# Side-chain substitutions in a nanobody designed against a *Luteibacter* OsmC family protein

The target was an OsmC family protein from *Luteibacter*, possibly a single domain of it.

Target sequence: MIDSKPVLIETTGGGAYQVAIAAQGPTFFADEPESVGGLATGPTPYEMLSGALGACTAMTMQMYARRKGLPVSKIQIAVAHSRDPASGRDRFDRQIYIEGPLEPDQTTRLMEIAERCPVGKTLSGGADLTSRRVDAPCGRAHEPPRDCMHEPAMLRTCEEFEATG

Starting nanobody, numbered sequentially along the chain: QVQLQESGGGLVQAGGSLRLSCAASGRTSSISIMGWYRQAPGKERELVATIANRGATLYADSVRGRFTIARDNAKNTVYLQMNSLNPEDTAVYYCNAIGLDPELRDYVKYWGQGTQVTVSS

Predicted starting complex, target first:
Amino acid sequence: MIDSKPVLIETTGGGAYQVAIAAQGPTFFADEPESVGGLATGPTPYEMLSGALGACTAMTMQMYARRKGLPVSKIQIAVAHSRDPASGRDRFDRQIYIEGPLEPDQTTRLMEIAERCPVGKTLSGGADLTSRRVDAPCGRAHEPPRDCMHEPAMLRTCEEFEATG
Amino acid sequence: QVQLQESGGGLVQAGGSLRLSCAASGRTSSISIMGWYRQAPGKERELVATIANRGATLYADSVRGRFTIARDNAKNTVYLQMNSLNPEDTAVYYCNAIGLDPELRDYVKYWGQGTQVTVSS
């Protein structure tokens, strides 16, 4: 499963928590809030996770809308993260706004495909996590991934969804 | 590129005050954090105080309550107000900045040349 360049995360030495993240596009920072000793120089890890879910959801809906010729002019998603105190499970709630002159059944289908975005499936189904220590630092990854697994997964999702109806 | 220029160091008697300045020039909009480190003779360089673009601050325990870091966004300048100085504060004080370089597509650390602070008893 390692056929794309890794995302590289490195502590900068700035503040207590600041890290630099190198992926496709410009490097950006992540951090923690001031209330817990951070400098708030970038999103927190859970904010990045919410961003990944929301981005995948919006991109999947947009791909479907384009494929079906739906008159969508904007999709906006707010993702709220919380933890159920009884069960201890994390919850990600998506509030989805769709702008455009859509018929009610078109809106229903867009909401259905939103629930099927690939990153959403990963979060709800879980993943295998492994770790190993290495003896040397990795070089900076400034090239885009050779195989963008997300776009093909969205395409498969759209094709499968279209087949159901 | 970012250039950092410190000023404001000097000799002061114990109990006195100094204000250090660090003026940033060049591509300063890419700076995320600015701060001050110090190095006394025979010691490792240590954090004194940092400030982020949006105003969050962090202080070393040894200076908390005595030193204040502040930022003047209009001048791209960070100040360290040092009050109640004691001889243990004697060191070279270095300005530091961490930012993003769009051409390198990576983060960069910048250091000033340092300014001497000497506190006499």
């Amino acid at each position: 499963m390692i056929d794309s360049k890794p995302v590289l995360i490195e502590t900068t030495g700035g503040g207590a928590y600041q890290v630099a993240i190198a992926a496709q596009g410009p490097t950006f920072f992540a951090d923690e809030p001031e209330s817990v000793g951070g400098l708030a120089t970038g999103p927190t890890p859970y904010e990045m996770l919410s961003g990944a879910l929301g981005a995948c959801t919006a991109m999947t809906m947009q791909m479907y809308a384009r494929r079906k010729g739906l008159p969508v002019s904007k999709i906006q998603i707010a993702v709220a993260h919380s933890r159920d105190p009884a069960s201890g499970r994390d919850r990600f709630d998506r509030q989805i706004y769709i702008e455009g002159p859509l018929e009610p059944d078109q809106t229903t289908r867009l909401m259905e495909i939103a629930e099927r975005c690939p990153v959403g499936k990963t979060l709800s189904g879980g993943a295998d996590l492994t770790s190993r220590r290495v003896d040397a630092p990795c070089g900076r990854a400034h090239e885009p991934p050779r195989d963008c697994m997300h776009e093909p997964a969205m395409l498969r999702t759209c094709e499968e969804f279209e087949a159901t109806g | 590129q970012v250039q950092l220029q410190e000023s404001g160091g000097g000799l002061v008697q114990a109990g006195g005050s100094l204000r250090l300045s660090c003026a940033a020039s060049g591509r300063t909009s890419s700076i995320s954090i600015m701060g001050w480190y110090r190095q006394a003779p025979g010691k490792e360089r240590e954090l004194v105080a940092t400030i982020a673009n949006r105003g969050a601050t962090l202080y070393a325990d040894s200076v908390r309550g005595r030193f204040t870091i502040a930022r003047d966004n209009a001048k791209n300048t960070v100040y360290l107000q040092m009050n109640s100085l004691n001889p243990e504060d004697t060191a070279v004080y270095y300005c530091n900045a961490i930012g993003l370089d769009p051409e390198l597509r990576d983060y960069v650390k910048y250091w000033g040349q340092g300014t001497q602070v000497t506190v006499s008893s």

All structures and binding effects described here were computed, and only experiments could confirm them.

## CDR3 and the target's strands

The first mutant, Tyr107→Phe in CDR3, ranked about level with the starting design and was not retained. The tyrosine had hydrogen-bonded to the target's Glu10 and packed against Glu10, Thr12, Ala20, Phe29 and Arg140. Phenylalanine lost the bond and the Arg140 contact but preserved the remaining packing, while the binder's Arg105 gained a hydrogen bond to the backbone of target Ala23. The ring therefore appeared to matter more than its hydroxyl.

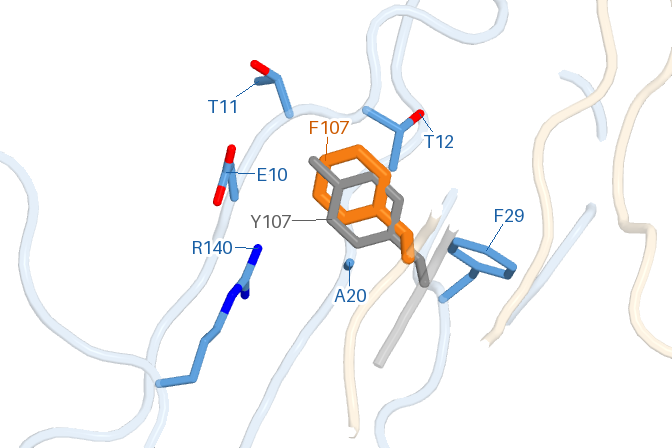
Tyr107→Phe, with the old side chain in gray, the new one in orange, and target residues including Glu10, Thr12, Ala20 and Phe29 in blue. The close-ups each come from a single predicted structure, whose polar contacts are dashed; a bond that most other predictions lack is treated as absent in the text.

Asp106→Trp ranked higher and became the running best. The aspartate had formed a salt bridge with Arg140 in a target loop. Tryptophan instead lay across the target's strand residues Leu8, Glu10, Ala20, Ile21 and Ala22 and the loop residue Thr27, and the binder's Tyr107 gained a hydrogen bond to the backbone of target Thr11. Covering this largely nonpolar surface with a broad indole ring probably outweighed the loss of an ion pair that had to compete with water.

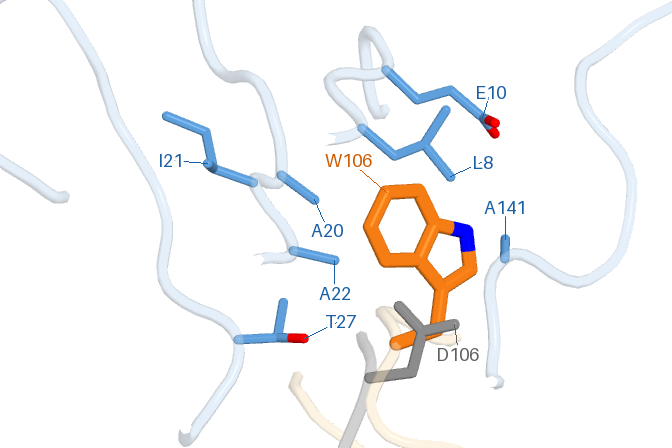
Asp106→Trp, shown with target Leu8, Glu10, Ala20, Ile21, Ala22 and Thr27.

## CDR2 and the loops around Gly15 and Leu39

The combination Ala52→Phe/Leu58→Arg/Gly99→Phe ranked far lower than the running best. In CDR2, Phe52 extended the alanine's contact with target Leu39 to Ala40 and Thr41, whereas Arg58 gave up the leucine's packing on target Gly15 and only grazed the nearby loops. In CDR3, Phe99 made no more than the glycine's slight contact with target Phe29. Added bulk or a charge without a partner may have been responsible, but no single substitution could be blamed.

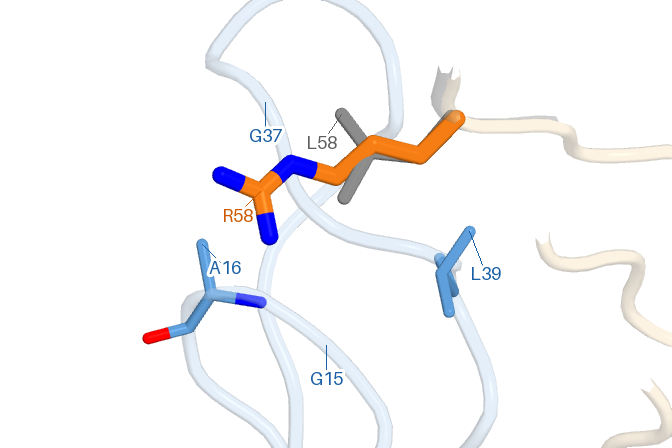
Leu58→Arg, shown with target Gly15, Ala16, Gly37 and Leu39.

With Leu58→Ile alone, the ranking was essentially unchanged, and leucine was kept. The side chain's packing moved from the target's Gly15 to its Leu39, apparently trading one small nonpolar contact for another of similar value.

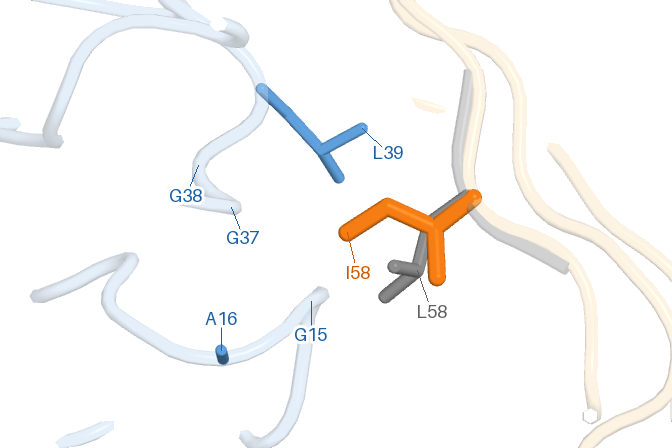
Leu58→Ile, shown with target Gly15, Ala16, Gly37, Gly38 and Leu39.

Thr57→Tyr likewise ranked alongside the running best without replacing it. The threonine's backbone had hydrogen-bonded to target Glu34, while the tyrosine merely brushed Glu34 and Leu39. The binder's Ala52 and Leu58 also lost their packing on target Leu39 and Gly15, respectively. That these losses cost so little suggested some tolerance in this part of CDR2.

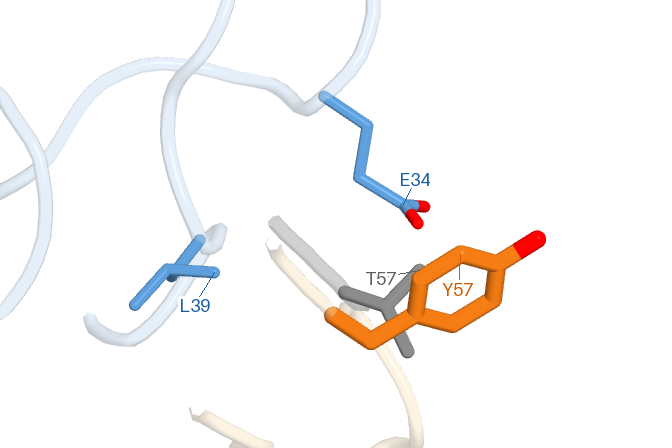
Thr57→Tyr, shown with target Glu34 and Leu39.

The mutant Leu58→Tyr/Tyr107→Phe/Lys109→Asn ranked lower. Tyr58 packed on target Ala16 and Leu39 in place of Gly15, and the binder's Ala52 lost its contact with Leu39. In CDR3, Phe107 retained the ring packing but lost the hydrogen bonds to target Glu10 and Thr11, and the shorter Asn109 did not reproduce the lysine's bond to the backbone of target Thr12. Weakening the polar attachment to this whole stretch was a plausible cause, although the substitutions' effects could not be separated.

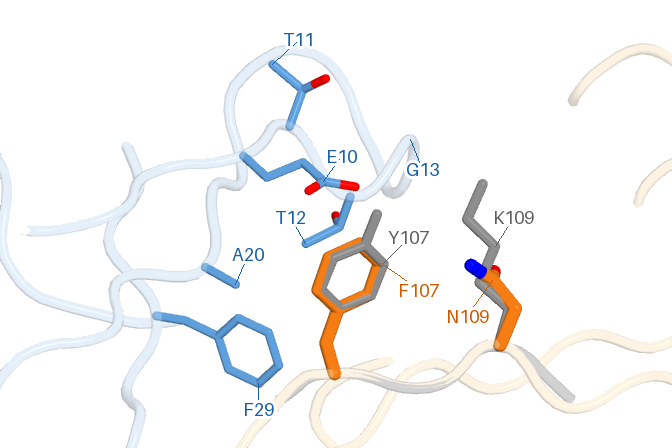
Tyr107→Phe/Lys109→Asn, shown with target Glu10, Thr11, Thr12, Ala20 and Phe29.

## CDR3 and the adjoining CDR1

Trp106→Ser produced a mutant that ranked lower than the running best. Where the indole had spanned the target's strands from Leu8 to Ala22, serine managed only a marginal contact with target Thr27. A small polar side chain presumably left that nonpolar surface uncovered.

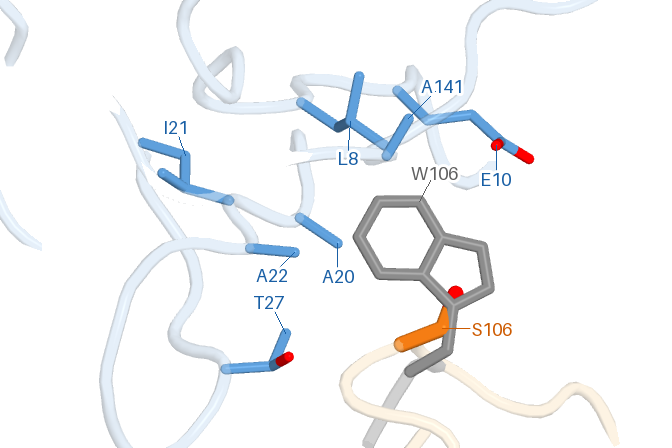
Trp106→Ser, shown with target Leu8, Glu10, Ala20, Ile21, Ala22 and Thr27.

In CDR1, Ile33→Leu made no appreciable difference to the ranking and was not carried forward. Leucine maintained the isoleucine's packing on target Gly14 and Leu39 and also reached Gln18 and Thr41, while the binder's Ala52 lost its hold on Leu39. Either branched aliphatic side chain seemed to suit the site.

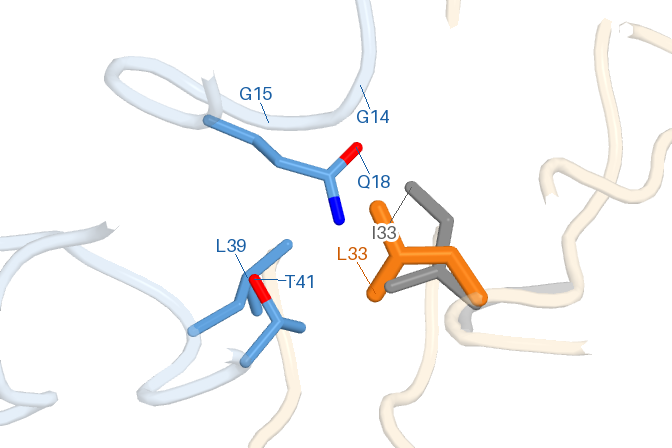
Ile33→Leu, shown with target Gly14, Gly15, Gln18, Leu39 and Thr41.

Gly99→Ser was also neutral, so glycine remained. Both residues sat at the very edge of contact with target Phe29. The CDR3 loop could evidently accommodate a small side chain here, though it gained nothing from one.

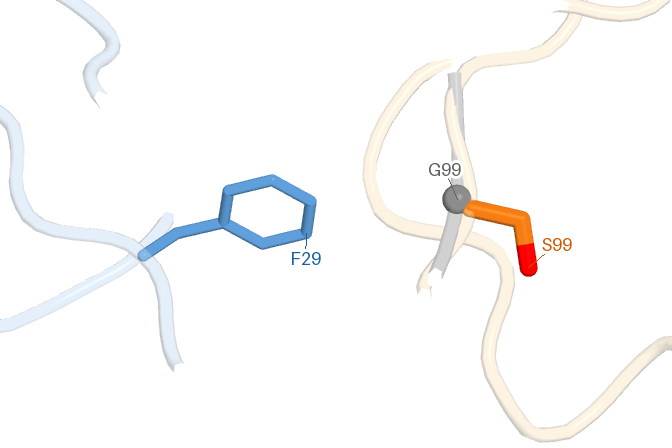
Gly99→Ser, shown with target Phe29.

Ile98→Thr/Gly99→Phe/Trp106→Leu ranked far lower, and its placement on the target was too uncertain for new contacts to be assigned. In the running best, Ile98 had packed against target Phe29 and Trp106 had covered the strand surface, so the mutant shrank both of these nonpolar side chains while adding bulk at position 99. Phe99 had also been present in the earlier mutant that ranked far lower, which made it suspect, but it was never examined alone.

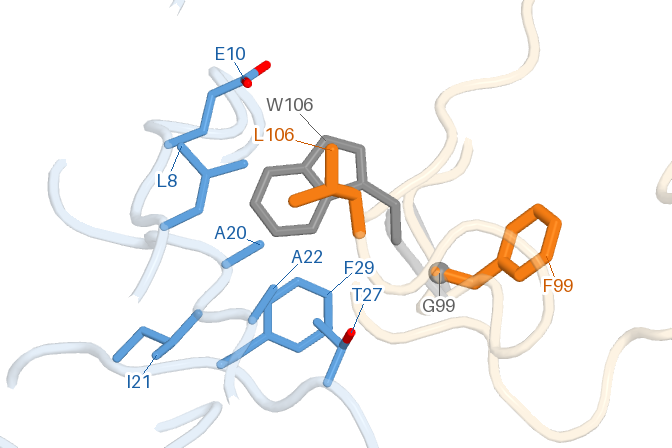
Trp106→Leu/Gly99→Phe, shown with target residues including Leu8, Ala20, Ala22, Thr27 and Phe29.

The single substitution Tyr107→Leu ranked far lower as well. Of the tyrosine's packing on target Glu10, Thr12, Ala20 and Phe29, leucine preserved only the Ala20 contact, and the hydrogen bonds to Glu10 and Thr11 disappeared. Elsewhere in the binder, Ala52 lost target Leu39, while Arg105 bonded to the backbone of target Gln24 and Lys109 packed on target Thr12, without making up the deficit. Given the earlier tolerance of phenylalanine, the site appeared to need a flat aromatic ring rather than hydrophobicity alone.

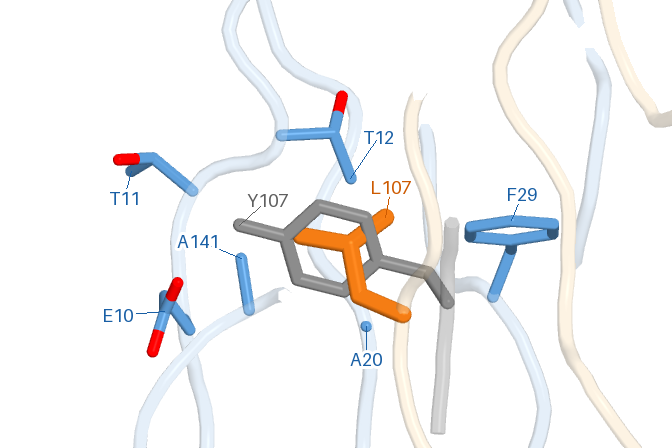
Tyr107→Leu, shown with target Glu10, Thr11, Thr12, Ala20 and Phe29.

## CDR3 and the loop around Thr27

Leu104→Gln left the ranking much as it was and was not adopted. The leucine had no persistent contact with the target, and glutamine only skimmed target Arg140. Such indifference to polarity was consistent with a position largely exposed to solvent.

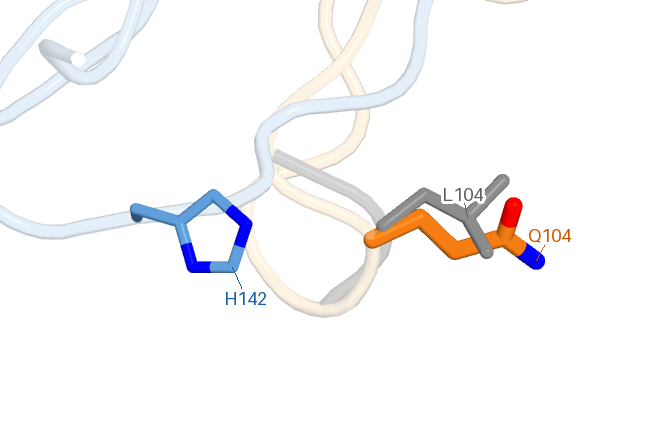
Leu104→Gln, shown with target His142.

Leu104→Tyr also ranked level with the running best, and leucine again stayed. Unlike the leucine, Tyr104 packed on target Pro26 and hydrogen-bonded to Thr27 through its backbone. The contacts did not explain why this brought no gain, and the mutant showed that a richer interface need not mean stronger predicted binding.

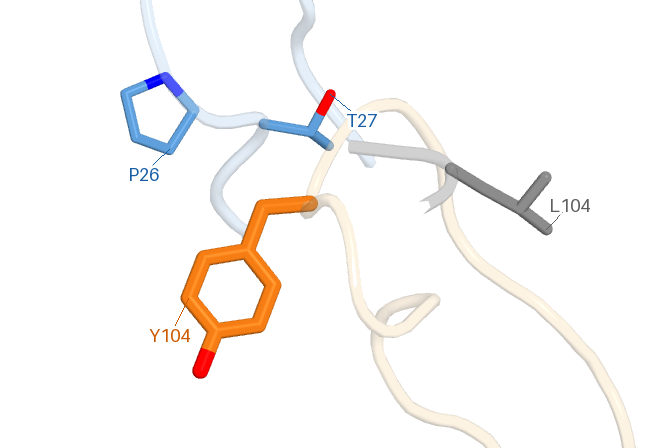
Leu104→Tyr, with the old binder laid onto the new pose, shown with target Pro26 and Thr27.

Trp106→Gly ranked far lower. All of the tryptophan's packing on the strands was lost, leaving only faint contacts with target Thr27 and Arg140. The fall was larger than with serine, perhaps because glycine also made the loop more flexible. Together with the original aspartate, these variants pointed to a need for a large nonpolar surface at position 106.

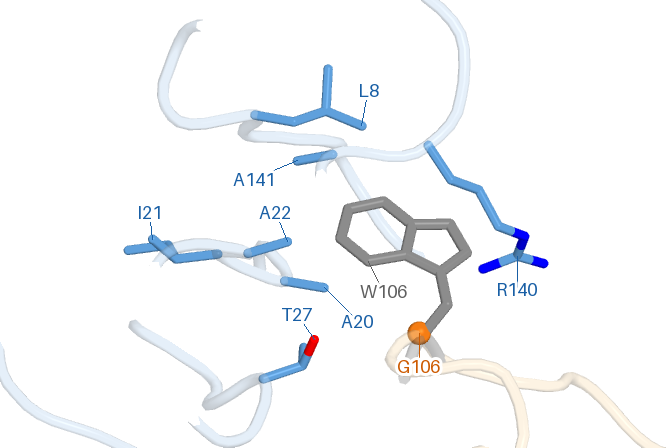
Trp106→Gly, shown with target Leu8, Ala20, Ile21, Ala22, Thr27 and Arg140.

Arg105→Asn ranked higher and took over as the running best, with Trp106 still in place. The arginine had hydrogen-bonded to the backbone of target Gly25 and, through its own backbone, to Thr27. Asparagine preserved both interactions, added hydrogen bonds to the backbone and side chain of Thr27, and packed on target Pro26. Its short amide, which can both donate and accept hydrogen bonds, probably matched this loop better than a long, flexible cation did.

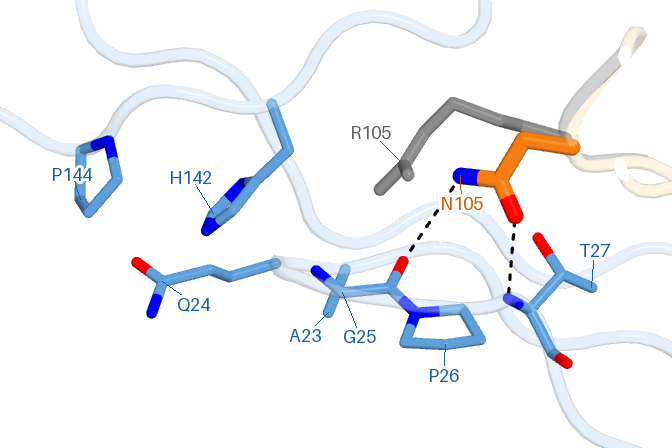
Arg105→Asn, shown with target residues including Gly25, Pro26 and Thr27.

## CDR2 and the contacts at Phe29

Thr50→Gln/Thr57→His/Leu100→Ile ranked higher than the running best, and all three substitutions were carried forward. In CDR2, Thr50 had scarcely reached target Leu39, whereas the longer Gln50 hydrogen-bonded to the backbone of target Gly15, a residue with no side chain to shield it. His57 retained the backbone bond to target Glu34, and the binder's Leu58 gained packing on Leu39. In CDR3, Ile100 packed on target Thr27 and Phe29 as leucine had. The glutamine bond was the most visible change, but the improvement could be credited only to the set.

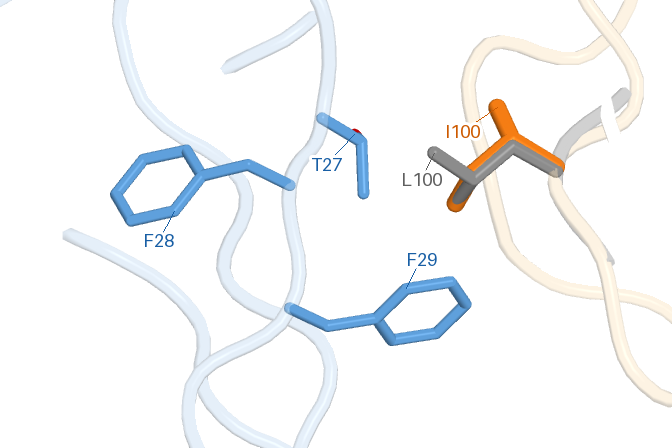
Leu100→Ile, shown with target Thr27, Phe28 and Phe29.

Ala52→Pro ranked lower and was discarded. Proline still packed on target Leu39, as alanine had, but the binder's Ala56 and Leu58 lost their contacts with that residue, and His57 lost its backbone bond to target Glu34. The rigid proline ring may have reshaped CDR2 and pulled these neighbours out of position.

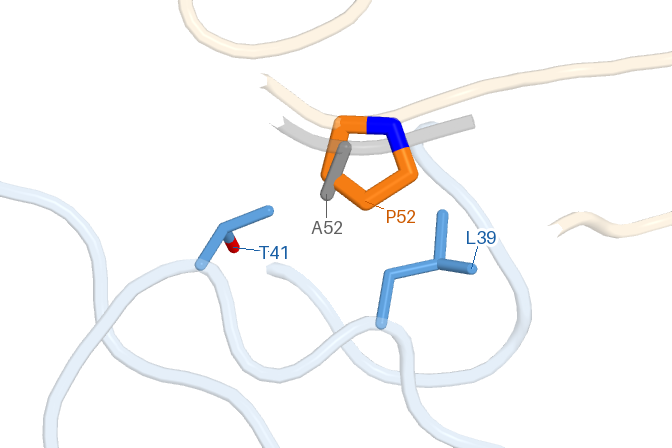
Ala52→Pro, shown with target Leu39 and Thr41.

## The interface as a whole

The best design carried Thr50→Gln/Thr57→His/Leu100→Ile/Arg105→Asn/Asp106→Trp. It ranked far higher than the starting nanobody, and its interface was predicted with confidence.

Final sequence: QVQLQESGGGLVQAGGSLRLSCAASGRTSSISIMGWYRQAPGKERELVAQIANRGAHLYADSVRGRFTIARDNAKNTVYLQMNSLNPEDTAVYYCNAIGIDPELNWYVKYWGQGTQVTVSS

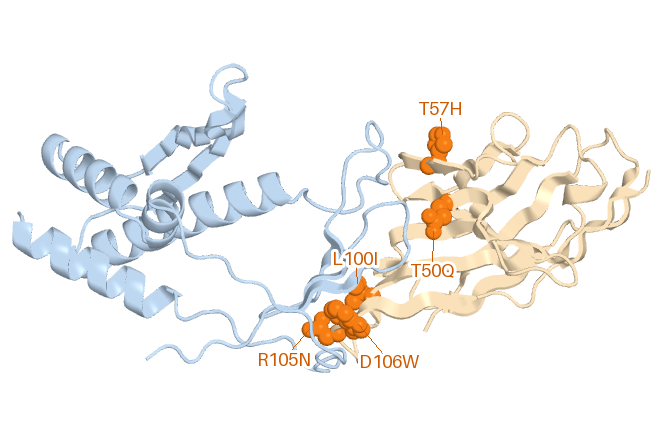
The final complex, with the target in pale blue, the binder in pale orange and the substituted side chains as orange spheres.

Above all, the predictions favored adjacent aromatic residues in CDR3: tryptophan at position 106, over the target's Leu8, Ala20 and Ala22, and an aromatic ring at 107, against its Glu10, Thr12, Ala20 and Phe29. Beside them, a short amide at 105 suited the target's Gly25–Thr27 loop. The modelled interface also had aliphatic residues at 98 and 100 on target Phe29, and Lys109 bonded to the backbone of target Thr12, although none of these was varied alone.

Around the target's Gly14, Gly15 and Leu39, the predictions accepted leucine or isoleucine at binder positions 33 and 58, preferred alanine to proline at 52, and favored Gln50 in combination with His57 and Ile100. Positions 57 and 104 tolerated varied side chains, and 99 accepted glycine or serine. The changes to avoid, on these predictions, were small or polar residues at 106, leucine in place of the ring at 107, proline at 52 and, less certainly, a bulky residue at 99.